Scientist: What is the target?

Colleague: The beta subunit of prefoldin, a chaperone, from a Euryarchaeota archaeon. The site in question spans its N-terminal tail and two helical stretches.

Scientist: The target sequence is MQNISPKVQNLIAQYQEIAQRLQTFSSQRMSLEMQVKELEQTVNQLEKSGTDDKIYRSAGSILIQTKDKDGLMSELKEHKETLEVRAKSFERQEKQLKERYDSLQKQISKELGSPVDEEEESEAG

The starting binder, a nanobody numbered sequentially along its chain, is EVQLQESGGGLVQAGGSLRLSCAASGSISSFDIIGWYRQAPGKQREVVAVILSSGSAFYVDSVKGRFTISRDNAKNTVYLQMNSLKPEDTAVYYCNVLRLRGGGYDEWGKGTLVTVSS

Predicted structure:
């Protein structure tokens, strides 16, 4: 029966915090990537529209007809690029946190993986 | 996604025993650290016991010799046997699973209340 030292308790708490942050950042990145995909589809449909098609843009809870297809196209592409940058920022943060929790996992394994030697030494003494 | 459901809590007199179970909706063999934690009213959640993928079990001093953590991978269930219960063991008990590979995974059960009367 082995003991959890205060040092190991602290390492486990850090490990849990990092795992939770990774889960959050991954969820946020995936949400942004879905929005990027939806904007891509919207831009593709807008590019295919003809002069006879009526185009509406969302303004809060209403739709307003627009006749400025090129302006709307530019706005959507800019929004997509903004979301792509944000998604890449989350991806970089995920990578940095993964390096930290790999280090913590090794520390926890080291601290917990050798208590048998101390127990055997104590029994022999 | 793995869901956790604790059971086995209740009211018991000091000196008594309870066995908590944590049933997982999926395989628990891939988790690095599985553990039991407790939170008394107005206090921070604290670790009670952990079990590693190797099967090695570790305990905080306050429960060492009284509590035993175990796992059954075939049933996807983790147990906490609590003997010689004291009023200071009164808390909501949570199970937790941790895995870092595959983008991180930290999941908690909803908790089960243990009340130890004097």
């Amino acid at each position: 029966m082995q003991n959890i030292s205060p040092k190991v308790q602290n390492l486990i708490a850090q490990y849990q915090e990092i795992a939770q942050r990774l889960q959050t950042f991954s969820s946020q990145r995936m949400s942004l990537e879905m929005q990027v995909k939806e904007l891509e589809q919207t831009v593709n449909q807008l590019e295919k529209s003809g002069t006879d098609d009526k185009i509406y843009r969302s303004a809060g809870s209403i739709l307003i007809q627009t006749k400025d297809k090129d302006g709307l196209m530019s706005e959507l592409k800019e929004h997509k690029e903004t979301l792509e940058v944000r998604a890449k920022s989350f991806e970089r943060q995920e990578k940095q946190l993964k390096e930290r929790y790999d280090s913590l996992q090794k520390q926890i394994s080291k601290e917990l993986g050798s208590p048998v030697d101390e127990e055997e030494e104590s029994e022999a003494g | 996604e793995v869901q956790l459901q604790e059971s086995g809590g209740g009211l018991v007199q000091a000196g008594g025993s309870l066995r908590l179970s944590c049933a997982a909706s999926g395989s628990i063999s891939s988790f690095d650290i599985i553990g039991w934690y407790r939170q008394a009213p107005g206090k921070q959640r604290e670790v009670v016991a952990v079990i590693l993928s190797s099967g090695s079990a570790f305990y905080v001093d306050s429960v060492k010799g009284r509590f035993t953590i175990s796992r059954d991978n075939a049933k996807n269930t983790v147990y906490l046997q609590m003997n010689s219960l004291k009023p200071e063991d009164t808390a909501v008990y949570y199970c937790n699973v941790l895995r870092l590979r595959g983008g991180g995974y930290d999941e908690w059960g909803k908790g089960t209340l243990v009340t130890v009367s004097s």

Colleague: All structures and binding effects here are model predictions, with no experiment behind them. The starting nanobody, which has no reliable pose on the target, is our first baseline, the best design so far.

Scientist: What is the expected outcome of Arg101Asn, in the binder's CDR3?

Colleague: Binding is likely comparable to the baseline. A long, positive side chain becomes short and neutral, but neither version docks convincingly, so we keep arginine.

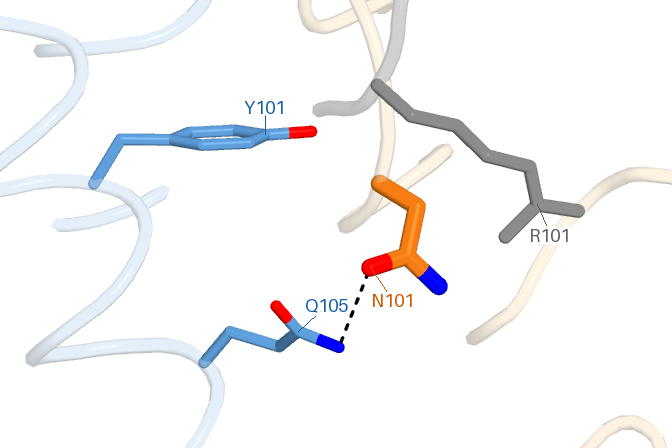
Arg101Asn near target Tyr101 and Gln105, with the old side chain gray, the new one orange and target residues blue. Only one of the repeated predictions is pictured each time, with dashes for its possible hydrogen bonds; the text follows the consensus of the predictions, so the two can differ.

Scientist: Is Arg101Leu worse than the baseline?

Colleague: No, they're predicted to be comparable. A hydrophobic side chain leaves the pose just as uncertain, and the baseline stays.

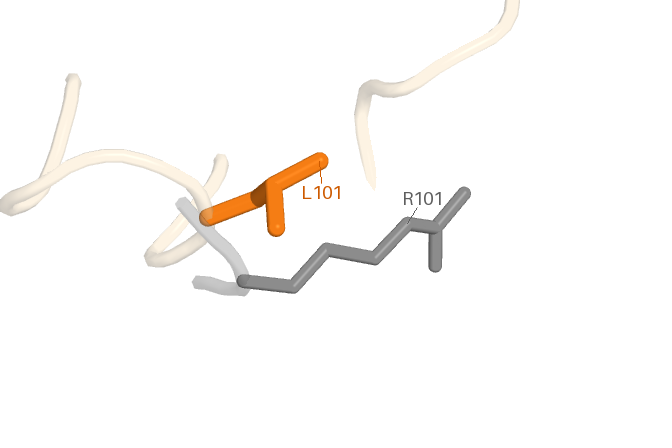
Arg101Leu, with no target residue close enough to draw.

Scientist: Is Phe58Trp, in CDR2, worth making?

Colleague: Probably not; binding is predicted to fall. The larger ring may be harder to accommodate, but without a trustworthy pose that is a guess. Phenylalanine stays.

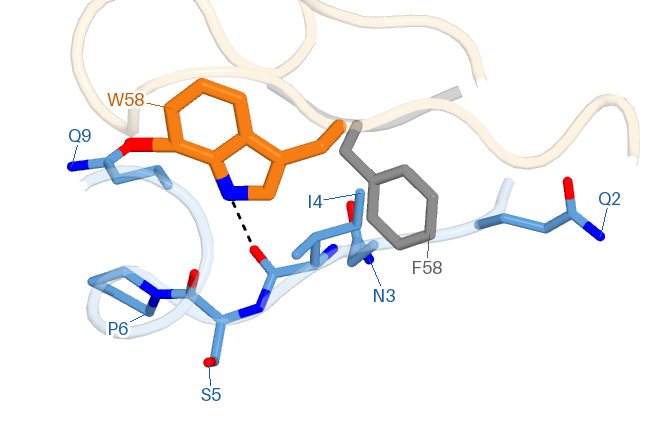
Phe58Trp near target Gln2 through Pro6 and Gln9, with the old binder laid onto the new pose.

Scientist: What should we expect from Arg101Gly?

Colleague: Probably binding much like the baseline's, and still no settled pose. Even removing the side chain makes little difference, which suggests arginine contributes little. We don't adopt it.

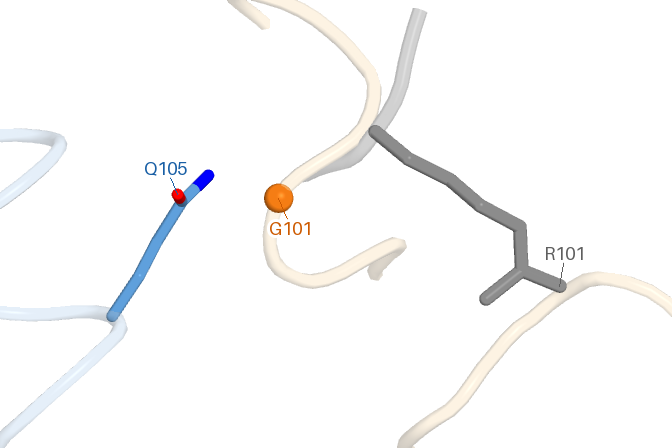
Arg101Gly near target Gln105, with the old binder laid onto the new pose.

Scientist: Does Tyr59Thr, in CDR2, bind less well?

Colleague: No, the prediction is about level. Trading the aromatic ring for a small polar group leaves the docking unresolved, so tyrosine remains.

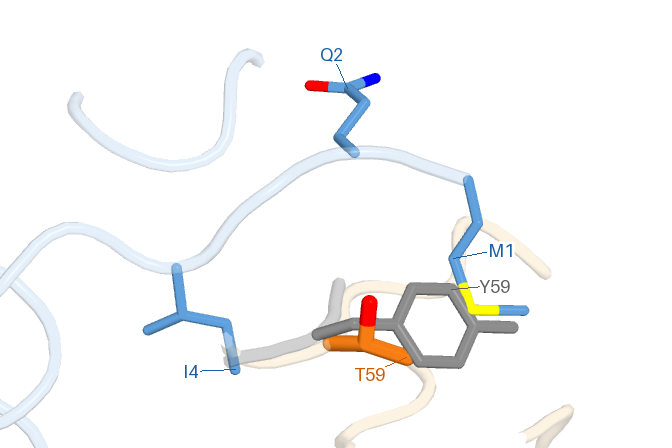
Tyr59Thr near target Met1, Gln2 and Ile4.

Scientist: Would Tyr59Trp be worthwhile?

Colleague: Not for binding; no change is expected, and the pose remains uncertain. Side-chain size seems to matter little here, and the baseline stands.

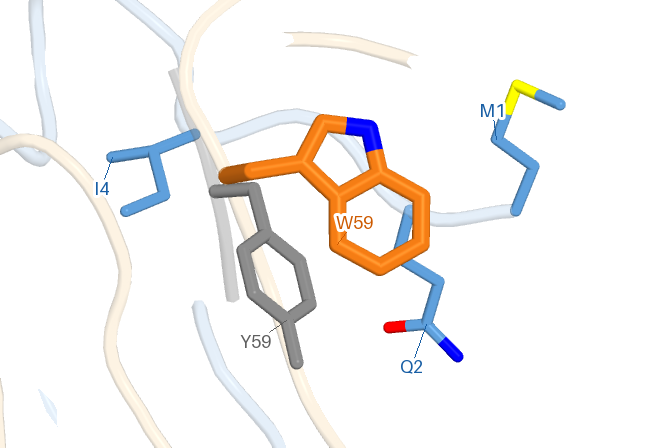
Tyr59Trp near target Met1, Gln2 and Ile4.

Scientist: How is Val50Ala, in CDR2, expected to fare?

Colleague: Binding is likely impaired. Alanine offers less hydrophobic surface, which could cost packing within the nanobody or against the target, but there are no dependable contacts to tell. We keep valine.

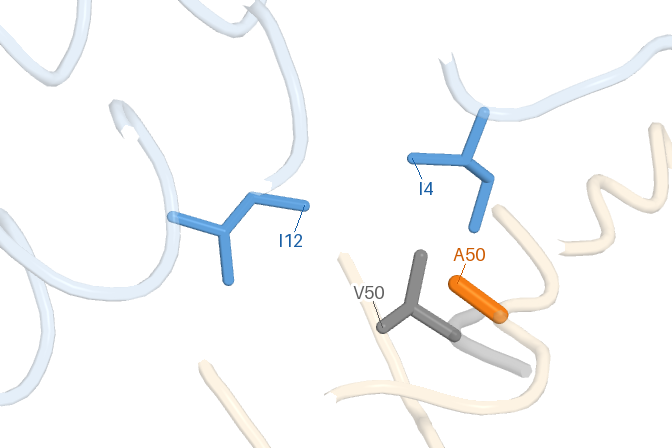
Val50Ala near target Ile4 and Ile12.

Scientist: Is Gly104Lys, in CDR3, any worse than the baseline?

Colleague: No, predicted binding is similar. The glycine version has no reliable placement, and lysine only grazes target Gln23, apparently too little to help. It isn't carried forward.

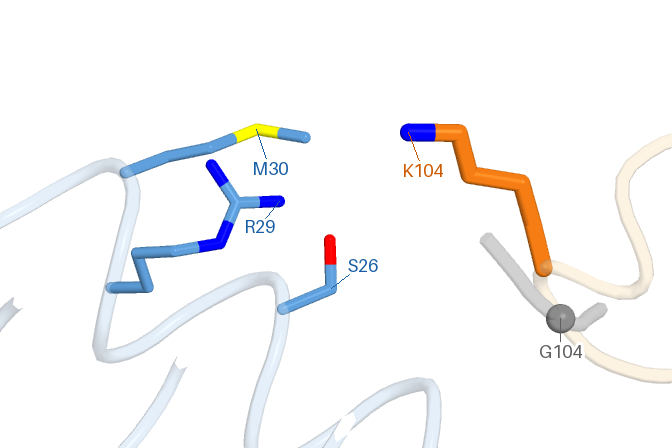
Gly104Lys near target Ser26, Arg29 and Met30.

Scientist: Is there anything to gain from Ala57Thr, in CDR2?

Colleague: No gain or loss is expected. Threonine adds a little bulk and a hydroxyl, but neither version has a clear pose to interpret. Alanine stays.

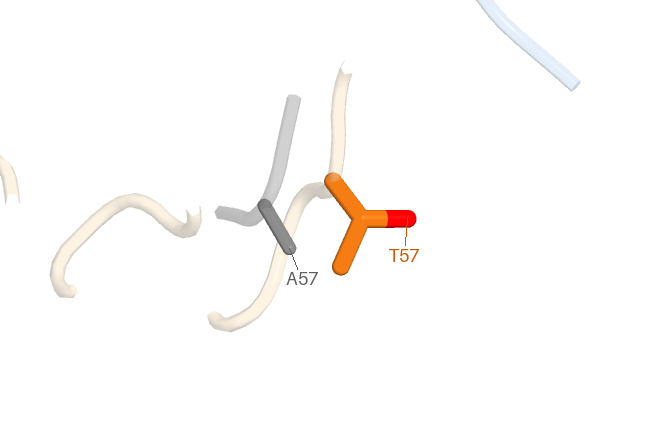
Ala57Thr, with no target residue within drawing range.

Scientist: What is the prediction for Gly104Pro?

Colleague: Binding is likely improved. Where the glycine version has no defined contacts, proline rests against target Ala19, Leu22 and Tyr101. Its compact, nonpolar ring plausibly suits that hydrophobic patch better than a long, charged lysine, and it may also steady the loop. This becomes the baseline.

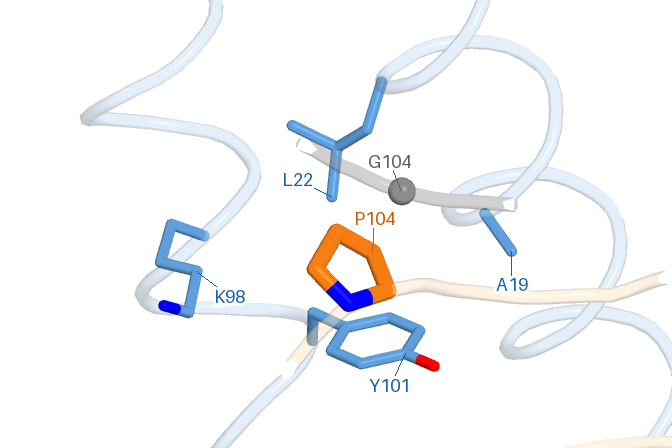
Gly104Pro near target Ala19, Leu22, Lys98 and Tyr101.

Scientist: Is Pro104Ala worse than that baseline?

Colleague: No, they're computed to be comparable. Alanine loses target Leu22 but keeps Ala19 and Tyr101, adding a backbone hydrogen bond to that tyrosine. So the ring seems dispensable, and a small nonpolar side chain may be enough. We stay with proline.

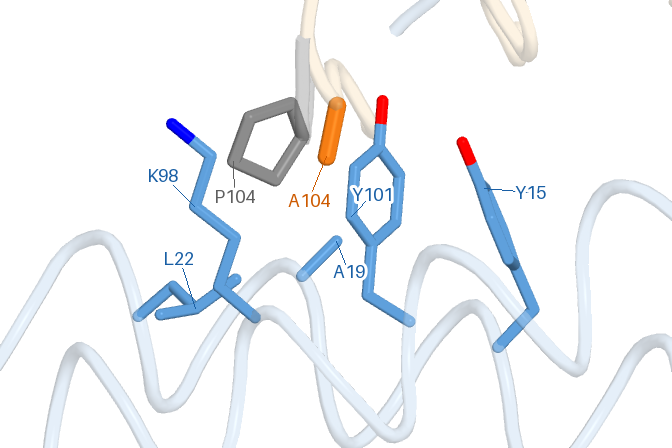
Pro104Ala near target Tyr15, Ala19, Leu22, Lys98 and Tyr101.

Scientist: Is Arg101Ile worth a try?

Colleague: Not for binding, which is expected to hold steady. Arginine lies against target Val116, whereas isoleucine just brushes target Gln105. Neither contact seems decisive, in keeping with the earlier mutations here. The baseline is unchanged.

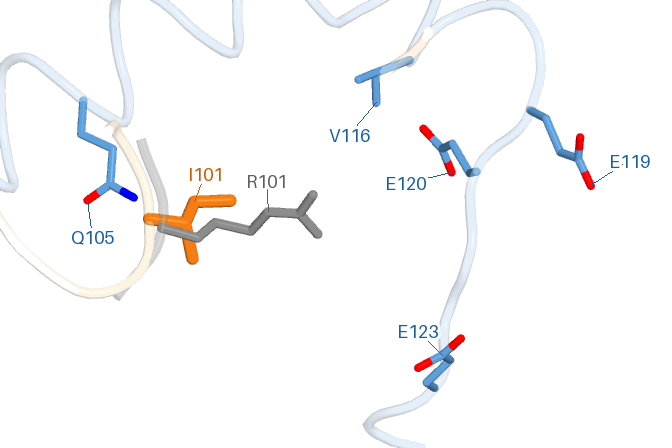
Arg101Ile near target Gln105, Val116, Glu119, Glu120 and Glu123.

Scientist: What outcome is expected for Ala57Leu?

Colleague: Likely weaker binding than the baseline. Alanine has only a glancing contact with target Gln2. Leucine makes a backbone-to-backbone hydrogen bond with it, but binder Val50 loses its packing against target Ile4. Since threonine is tolerated in the starting design, leucine's greater bulk may be shifting the target's tail, at a cost the new bond doesn't repay. We keep alanine.

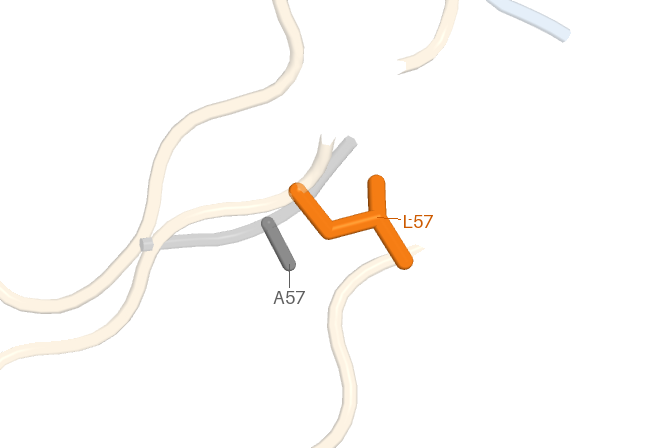
Ala57Leu, with no target residue near enough to show.

Scientist: Does Leu100Met, in CDR3, weaken binding?

Colleague: No, it's predicted to strengthen it. Leucine sits against target Tyr15 and Gln105, with a backbone hydrogen bond to Gln105. Methionine keeps all that, reaches target Ile108 and adds a backbone hydrogen bond to target Tyr101. Its longer, unbranched side chain probably fits farther between the helices. This is now the baseline.

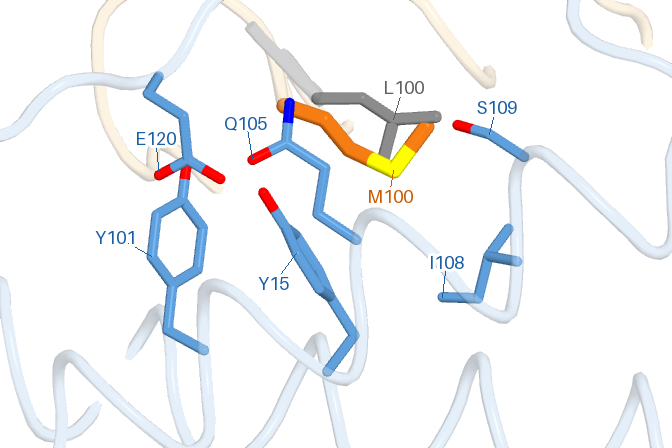
Leu100Met near target Tyr15, Tyr101, Gln105, Ile108, Ser109 and Glu120.

Scientist: And Asp106Thr, also in CDR3: worth it?

Colleague: Probably, yes. A gain in binding is predicted. Aspartate contacts target Gln16 and Gln20, with hydrogen bonds to Gln20 and a backbone one to Gln23. Threonine keeps only the Gln23 bond and nestles against target Ala19. Elsewhere, binder Ile33 now meets target Ile12, and binder Pro104 meets target Tyr15. Replacing a charge with a partly nonpolar group may let the nanobody seat more snugly, outweighing the lost hydrogen bonds. This step is kept.

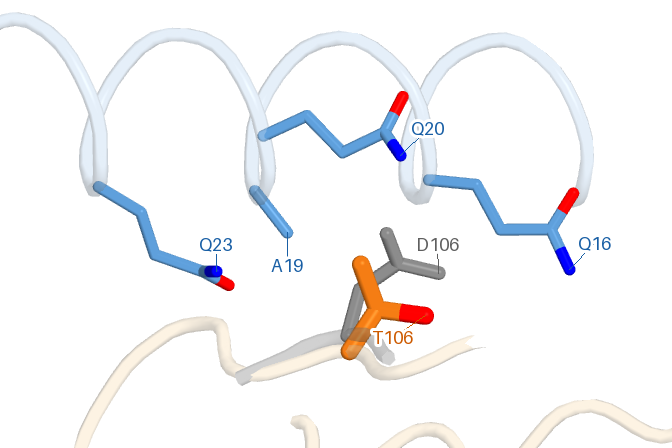
Asp106Thr near target Gln16, Ala19, Gln20 and Gln23.

Scientist: Which design comes out best overall?

Colleague: The one carrying Gly104Pro, Leu100Met and Asp106Thr. It is predicted to bind far better than the start, though confidence in its interface is only moderate.

Its sequence is EVQLQESGGGLVQAGGSLRLSCAASGSISSFDIIGWYRQAPGKQREVVAVILSSGSAFYVDSVKGRFTISRDNAKNTVYLQMNSLKPEDTAVYYCNVLRMRGGPYTEWGKGTLVTVSS

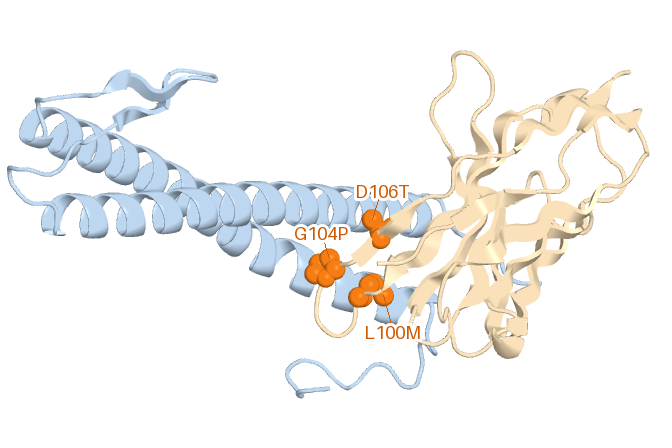
The whole final complex, with the target pale blue, the binder pale orange and side chains that differ from the start as orange spheres.

Scientist: So what does this target want from a binder?

Colleague: The predictions favor close, largely nonpolar packing of CDR3 against the helices. Binder position 100 prefers flexible methionine to leucine, reaching target Tyr15, Gln105 and Ile108. Position 104 wants something small and nonpolar, proline or alanine, against target Ala19 and Tyr101. Position 106 does better with threonine than aspartate beside target Ala19.

The target's tail provides another anchor. Binder Val50 and Phe58 both lie against its Ile4, while binder Tyr59 pairs backbones with its Gln2 and Ile4, which may explain why that side chain seems replaceable. In between, binder Tyr37 and Asn96 hydrogen-bond to target Gln16, with binder Leu98 and Trp108 packed against it, though no step tests those residues.

On the binder, the predictions argue against shrinking Val50 to alanine, enlarging Phe58 to tryptophan or putting leucine at 57. They show little to gain from the mutations at 59 and 101, and they favor a snug fit over simply adding hydrogen bonds.